# Reading a minibinder's interface with a putative pre-16S rRNA nuclease

The target is a putative pre-16S rRNA nuclease from Pseudomonadota, possibly a single domain of it.

Target sequence: MSERSFLAFDFGTRTVGVASGNTLTGTATPLTSLALQGDARWGAITRLLAEWRPDAIVVGVPFHPDGAAHVNTRRARRFAADLASRYGLPVHEVDERYTTTAARERGATDLDAAAAAIILEQFLANGS

The starting design, a helical minibinder of 94 residues: NREQRERIARGFEFLLRKLSYYLPPESVREYEASVEERMERLAREGTPGAYERLLEAVDEAQEQFTRAVSSPGVRKQFALLAESVRTLIRRALA

The predicted pose of the binder on its target:
Amino acid sequence: MSERSFLAFDFGTRTVGVASGNTLTGTATPLTSLALQGDARWGAITRLLAEWRPDAIVVGVPFHPDGAAHVNTRRARRFAADLASRYGLPVHEVDERYTTTAARERGATDLDAAAAAIILEQFLANGS
Amino acid sequence: NREQRERIARGFEFLLRKLSYYLPPESVREYEASVEERMERLAREGTPGAYERLLEAVDEAQEQFTRAVSSPGVRKQFALLAESVRTLIRRALA
Repeated sequence: MSERSFLAFDFGTRTVGVASGNTLTGTATPLTSLALQGDARWGAITRLLAEWRPDAIVVGVPFHPDGAAHVNTRRARRFAADLASRYGLPVHEVDERYTTTAARERGATDLDAAAAAIILEQFLANGS
Repeated sequence: NREQRERIARGFEFLLRKLSYYLPPESVREYEASVEERMERLAREGTPGAYERLLEAVDEAQEQFTRAVSSPGVRKQFALLAESVRTLIRRALA
């Protein structure tokens, strides 16, 4: 069973939170947030992936509390699909319904990056 | 125990993989041989000193990586990985 590293993204229309983590300890670290859109955002993501060289990508996907999809679900899934298409890395989706409270409980100063770390830790805890 | 040693070994394999992206192949092979020797010693002896030699091996990897790579982000990625391996070693020693 190979140990793997990840970058995780908390997708938003204005900002994207970023965290890194690995399977050795199952912990994640907030890295940064990207207050960019369009091609500038993709350029920054390209640089992060070249720099961090993760084995796979994790993307948080929001849902309505009852599990129904809404417009932000579709935007996040499109973002995940674009990541897979552009970079050829495996992309995993994580249901965000339970992540926001944990970020605030940690007292994070970069809430977007902290949310990405919680998304990644949830993914790692589920044995993926 | 054997499970802990296997987990530590997988941690070093992960470090080696990341080193191989940036260091010459011969440097990676020399480091790998050093780790193999220290892991064999750990398996034979199981002493606190054997664990300390493995912690030193993590320090050596990080030193080599820092010499080869100047990017702060890439250095931080490796430092986080190195600390994960140290955590595995310290858990096994405790």

The site on the target includes the loop residues Glu3, Arg4, Leu24, Thr25, Arg53 and Asp55, the strand residues Ser5, Asn22 and Thr29, and the helical residues Glu51 and Trp52.

All structures and outcomes here are computed predictions, plausible but untested by experiment. Each trial mutates the parent, meaning the best binder so far, and is compared with it.

## Trial 1

Q: The starting design has no reliable placement on the target, so its contacts are unknown. What happens on mutating Arg17 to Lys in helix 1 and Lys76 to Ala in helix 4?

A: Predicted binding is reduced, and neither mutation is kept. The placement stays uncertain, and the effects of the two mutations cannot be separated.

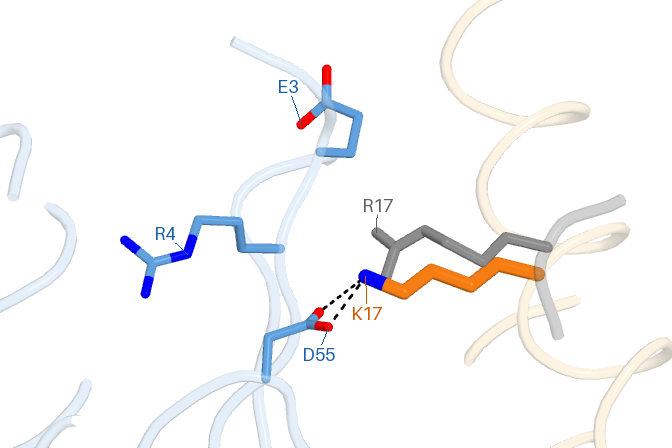
Arg17 to Lys, with the old side chain in gray, the new one in orange, and target Glu3, Arg4 and Asp55 in blue. Throughout, dashed lines are the polar contacts of just the one model drawn; only those that persist from model to model count as bonds in the text.

## Trial 2

Q: Lys18 to Ala removes a long, positive side chain from helix 1, again with no known partner. How does the binder fare?

A: Computed binding goes down, so Lys18 stays. With neither version docked convincingly, contacts cannot explain the drop.

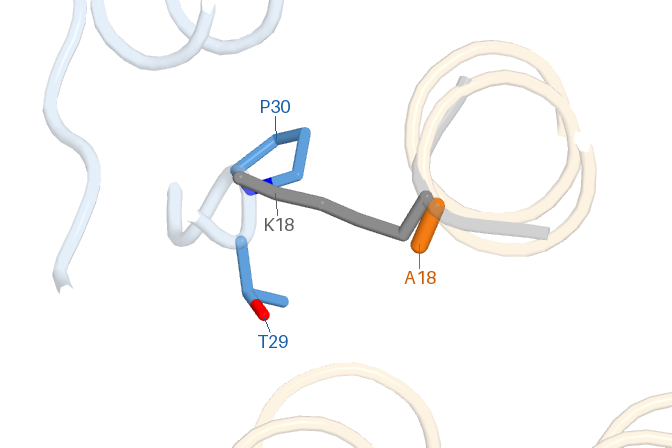
Lys18 to Ala, with the old binder laid onto the new pose, beside target Thr29 and Pro30.

## Trial 3

Q: Phe14, also in helix 1, has no dependable contacts to read. What does Phe14 to His, a smaller and more polar ring, do?

A: It is predicted to impair binding and is dropped. Lost hydrophobic surface could matter, but the pose is too doubtful to say.

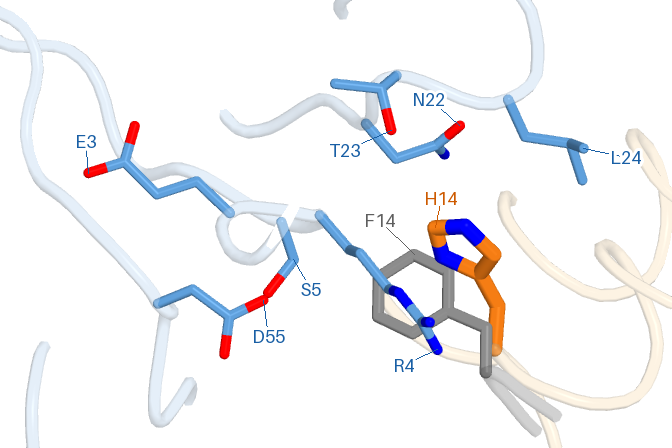
Phe14 to His, shown with target residues including Glu3, Arg4, Ser5 and Leu24.

## Trial 4

Q: Arg17 to Met keeps a long side chain but removes its charge. With the arginine's partners unknown, what would you expect?

A: Predicted affinity falls, and the starting design remains the parent. There is again no trustworthy interface to supply a reason.

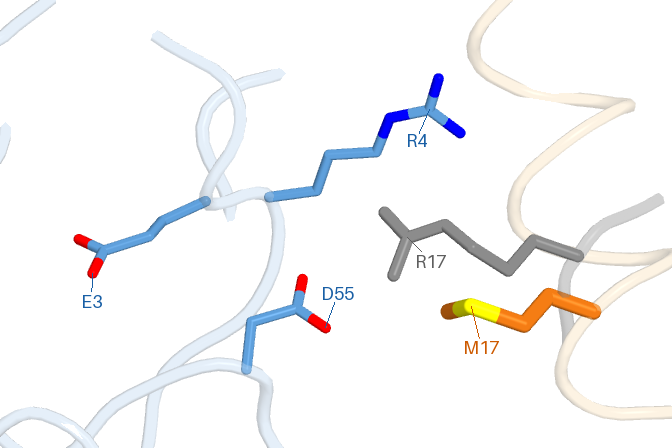
Arg17 to Met beside target Glu3, Arg4 and Asp55.

## Trial 5

Q: Leu81 in helix 4 is hydrophobic, and its contacts are undefined. What follows from Leu81 to His?

A: Predicted binding is greatly improved, and this becomes the parent. His81 hydrogen-bonds to target Asn22. A leucine side chain cannot bond to that amide, so supplying a polar partner probably helps the binder settle in one position.

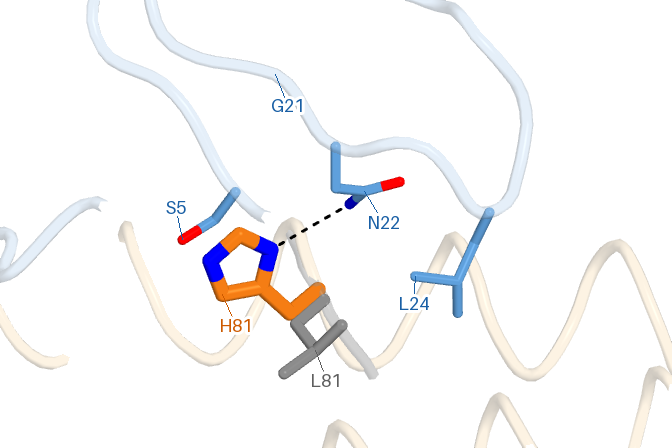
Leu81 to His with target Ser5, Gly21, Asn22 and Leu24.

## Trial 6

Q: Gln77 in helix 4 hydrogen-bonds to the backbone of target Glu51 and rests against target Trp52. Does Gln77 to Asn, one methylene shorter, matter?

A: Predicted affinity rises, and Asn77 is carried forward. It still lies against target Trp52, but now bonds to that residue's backbone. The shorter amide may suit the spacing between the chains better.

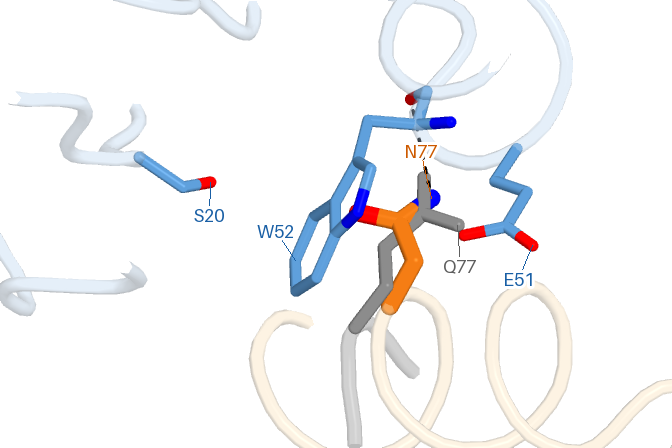
Gln77 to Asn with target Ser20, Glu51 and Trp52.

## Trial 7

Q: Next door on the binder, Lys76 also leans on target Trp52. What is the effect of Lys76 to Gln?

A: Predicted binding is essentially unchanged, and the parent keeps lysine. Glutamine meets the same tryptophan, suggesting that the positive charge is dispensable.

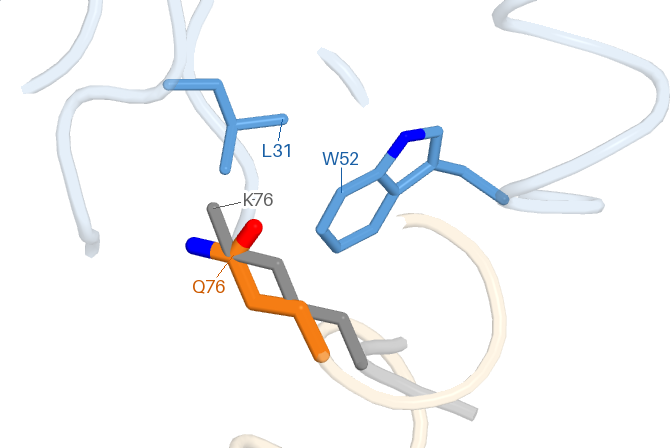
Lys76 to Gln beside target Leu31 and Trp52.

## Trial 8

Q: What about Lys76 to Gly, which removes the side chain lying against target Trp52?

A: Computed binding goes down sharply, so lysine stays. Glycine only grazes the tryptophan. The lost packing is a likely cause, and glycine's flexibility may also loosen helix 4.

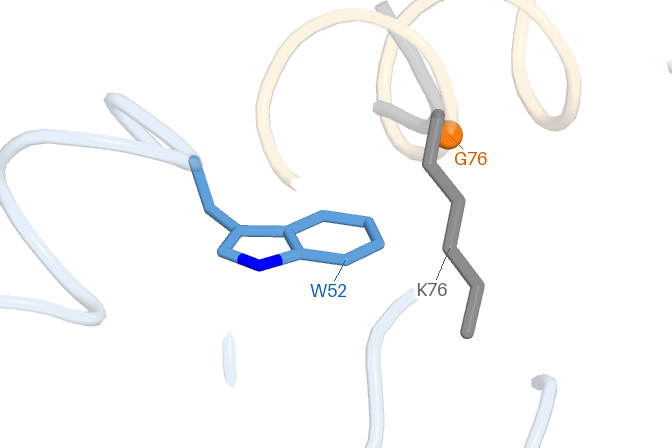
Lys76 to Gly beside target Trp52.

## Trial 9

Q: Binder Asn77 both presses against target Trp52 and bonds to its backbone. How does Asn77 to Val, similar in size but nonpolar, compare?

A: Predicted binding is reduced, and Asn77 is retained. Valine still touches the tryptophan but cannot make the hydrogen bond, and binder Lys76 loses its own contact with that residue. The bond may help seat this whole turn of helix.

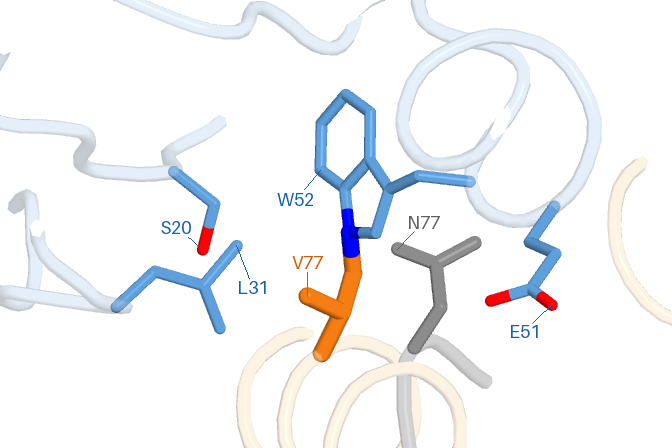
Asn77 to Val with target Ser20, Leu31, Glu51 and Trp52.

## Trial 10

Q: Lys76 to Val offers target Trp52 a short, branched neighbor in place of a long, flexible one. What happens?

A: Predicted affinity falls, leaving the parent as it is. Valine keeps the tryptophan contact, so contact alone does not explain this. Lysine and glutamine are longer and more comfortable in a helix than valine or glycine, and either property could account for the pattern.

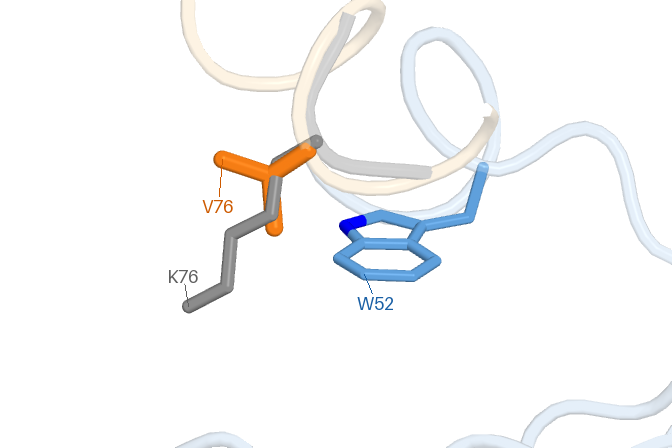
Lys76 to Val beside target Trp52.

## Trial 11

Q: In the current parent, Arg17 forms a salt bridge with target Asp55 and a hydrogen bond to the backbone of target Glu3. What does Arg17 to Lys do on its own?

A: It is predicted to impair binding severely and is discarded. Lysine keeps the salt bridge but loses the backbone bond, while binder His81 gains packing against target Asn22. Arginine's broad guanidinium group can probably serve both partners in a way that lysine's amine cannot.

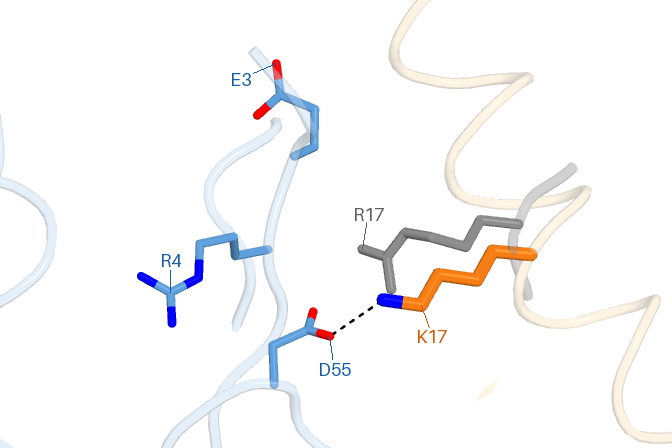
Arg17 to Lys with target Glu3, Arg4 and Asp55.

## Trial 12

Q: Arg91, near the end of helix 4, just brushes target Thr25. How does Arg91 to Tyr fare?

A: Computed binding holds about level, and the mutation is not adopted. Tyrosine finds no lasting contact, consistent with a position at the fringe of the interface.

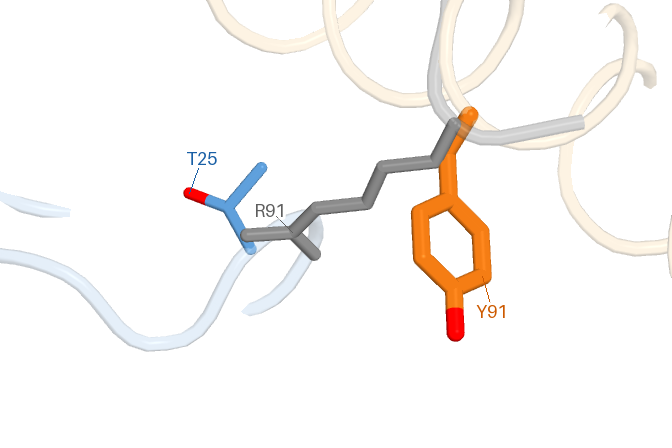
Arg91 to Tyr beside target Thr25.

## Trial 13

Q: Tyr21 in helix 1 lies against target Arg53, and Val74 in helix 4 against target Glu51. What comes of combining Tyr21 to Glu with Val74 to Ser?

A: Computed binding goes up, and both mutations enter the parent. Glu21 forms a salt bridge with target Arg53, and Ser74 hydrogen-bonds to the backbone of target Glu51. Ser71, in a binder loop, also gains a hydrogen bond to that glutamate. Polar partners seem to suit this charged patch better than packing alone, though neither mutation can be credited separately.

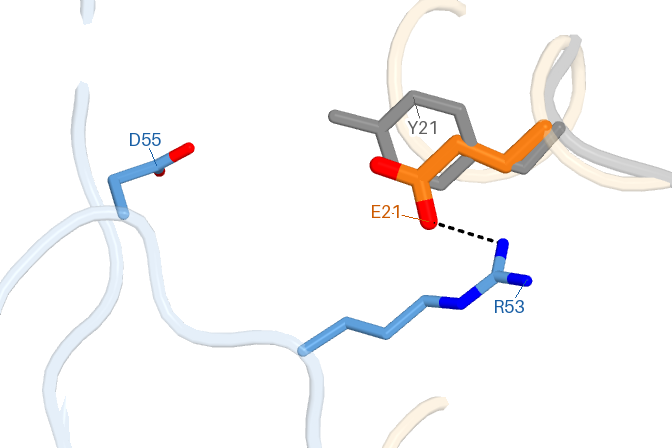
Tyr21 to Glu with target Arg53 and Asp55.

## Trial 14

Q: Tyr22 in helix 1 sits against target Arg53. What happens when Tyr22 to Leu takes away its aromatic ring?

A: Predicted binding is about the same, and the parent keeps tyrosine. Leucine has no persistent contact with the target, so the ring's packing apparently contributes little.

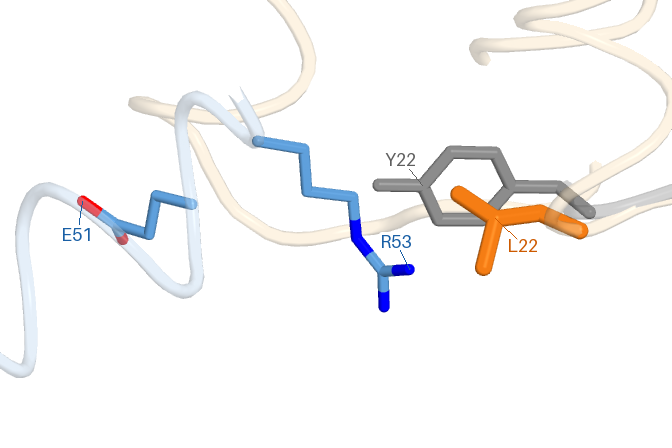
Tyr22 to Leu with target Glu51 and Arg53.

## Trial 15

Q: And Tyr22 to Phe, which removes only the hydroxyl from the ring touching target Arg53?

A: Predicted affinity hardly moves, so tyrosine stays again. Phenylalanine preserves the contact with the arginine, and the hydroxyl appears unnecessary.

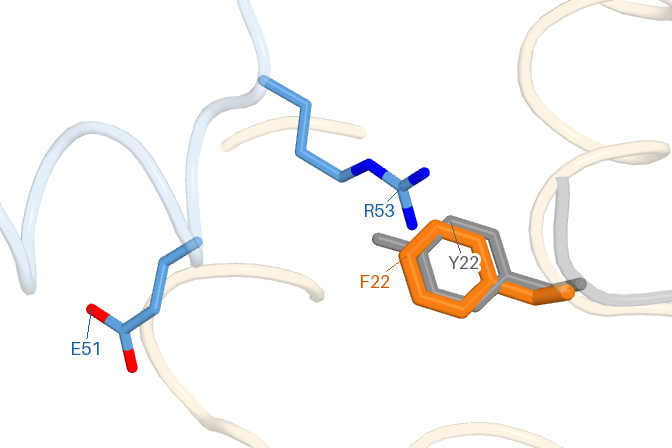
Tyr22 to Phe with target Glu51 and Arg53.

## Trial 16

Q: Ser84 in helix 4 hydrogen-bonds to target Asn22 and nestles against target Leu24. What does the longer reach of Ser84 to Gln bring?

A: Predicted binding is greatly reduced, and serine is kept. Glutamine bonds to target Asn22 and Thr25, and its packing shifts to that threonine. Elsewhere, binder Phe14 leaves target Leu24, binder Thr87 leaves target Thr25, and binder Lys18 loses its salt bridge with target Asp55. The larger side chain probably wedges the surfaces apart, costing more than its extra hydrogen bond returns.

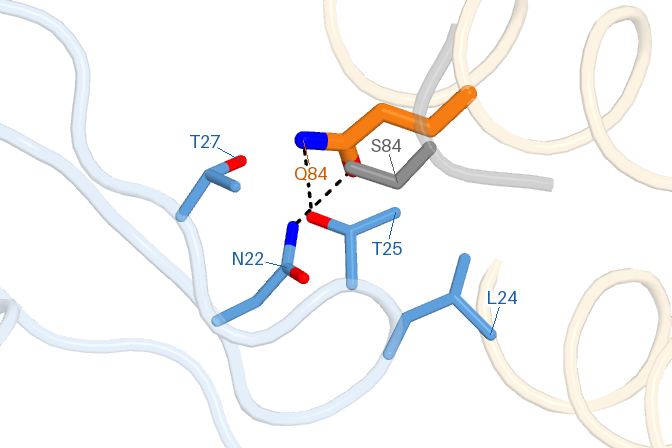
Ser84 to Gln with target Asn22, Leu24, Thr25 and Thr27.

## Trial 17

Q: In helix 1, Arg10 lies along target Glu3 and forms a salt bridge with it. Binder Lys18 pairs with target Asp55 and hydrogen-bonds to target Ser5 and the backbone of target Arg53. What results from Arg10 to His together with Lys18 to Arg?

A: Predicted affinity falls steeply, and both mutations are dropped. His10 only skims target Arg4 and Leu24, while Arg18 loses lysine's bonds and sits near the like charge of target Arg53. Binder Glu13 gains a salt bridge with target Arg4, but binder Phe14 parts from target Glu3 and Leu24, and binder Arg17 loses its backbone bond to target Glu3. Disruption along helix 1 is the likely cause, with each mutation's share unknown.

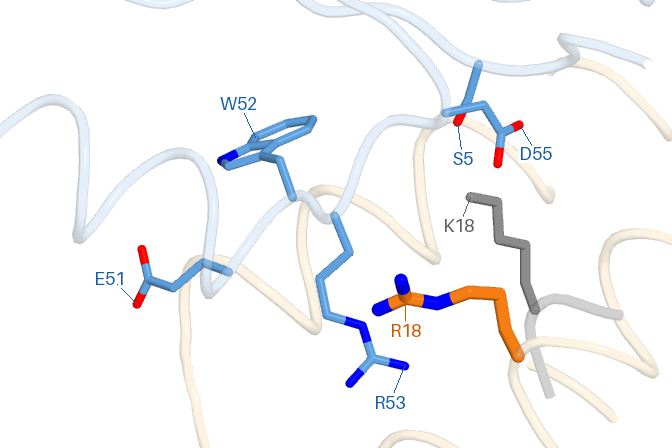
Lys18 to Arg with target Ser5, Glu51, Trp52, Arg53 and Asp55.

## Trial 18

Q: Binder Ser74 hydrogen-bonds to the backbone of target Glu51. How does Ser74 to Glu, longer and negatively charged, compare?

A: Computed binding goes down markedly, so Ser74 stays. Glu74 forms a salt bridge with target Arg53 and lies against target Glu51, but gives up the backbone bond. On helix 1, Phe14 loses target Leu24, and Arg17 and Lys18 lose their hydrogen bonds to target Glu3 and Ser5, respectively. Fitting the larger residue beside another glutamate may shift the whole binder.

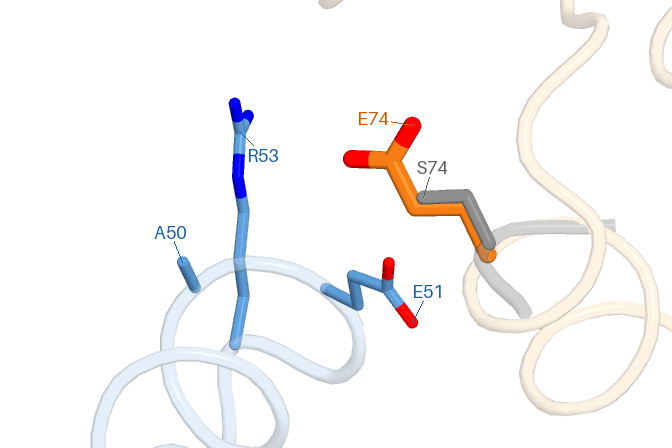
Ser74 to Glu with target Ala50, Glu51 and Arg53.

## The resulting design

The best design is the one from trial 13, carrying Tyr21 to Glu, Val74 to Ser, Gln77 to Asn and Leu81 to His. Its predicted binding is greatly improved over the start, and its interface is modelled with confidence.

Final sequence: NREQRERIARGFEFLLRKLSEYLPPESVREYEASVEERMERLAREGTPGAYERLLEAVDEAQEQFTRAVSSPGSRKNFALHAESVRTLIRRALA

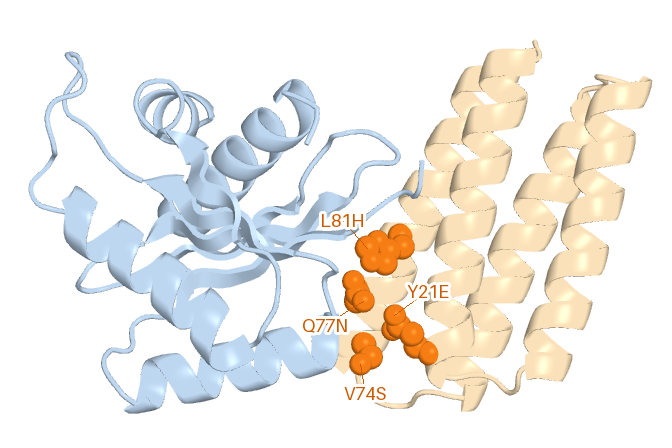
The final complex, with the target in pale blue, the binder in pale orange, and side chains that differ from the start as orange spheres.

## What this target wants from a binder

On binder helix 4, the predictions favor compact polar side chains: His81 and Ser84 for target Asn22, and Asn77 for the backbone of target Trp52. Position 76 does best with a long, helix-friendly residue, lysine or glutamine, against that tryptophan. Binder Leu80, Thr87 and Leu88 add packing, though no trial tests them.

On helix 1, they favor Arg17, which links target Asp55 with the backbone of target Glu3. They also support keeping binder Lys18 for target Asp55 and Ser5, Phe14 against target Leu24 and, less certainly, Arg10 opposite target Glu3. Binder Glu21 and Ser74 are favored as a pair, facing target Arg53 and Glu51, while positions 22 and 91 tolerate the replacements tried.

The predictions argue against glycine or valine at binder position 76, valine at 77, and longer side chains such as glutamate at 74 or glutamine at 84, where a new local bond comes with losses elsewhere. They also warn against treating arginine and lysine as interchangeable near target Asp55, where hydrogen-bond geometry appears to matter as well as charge.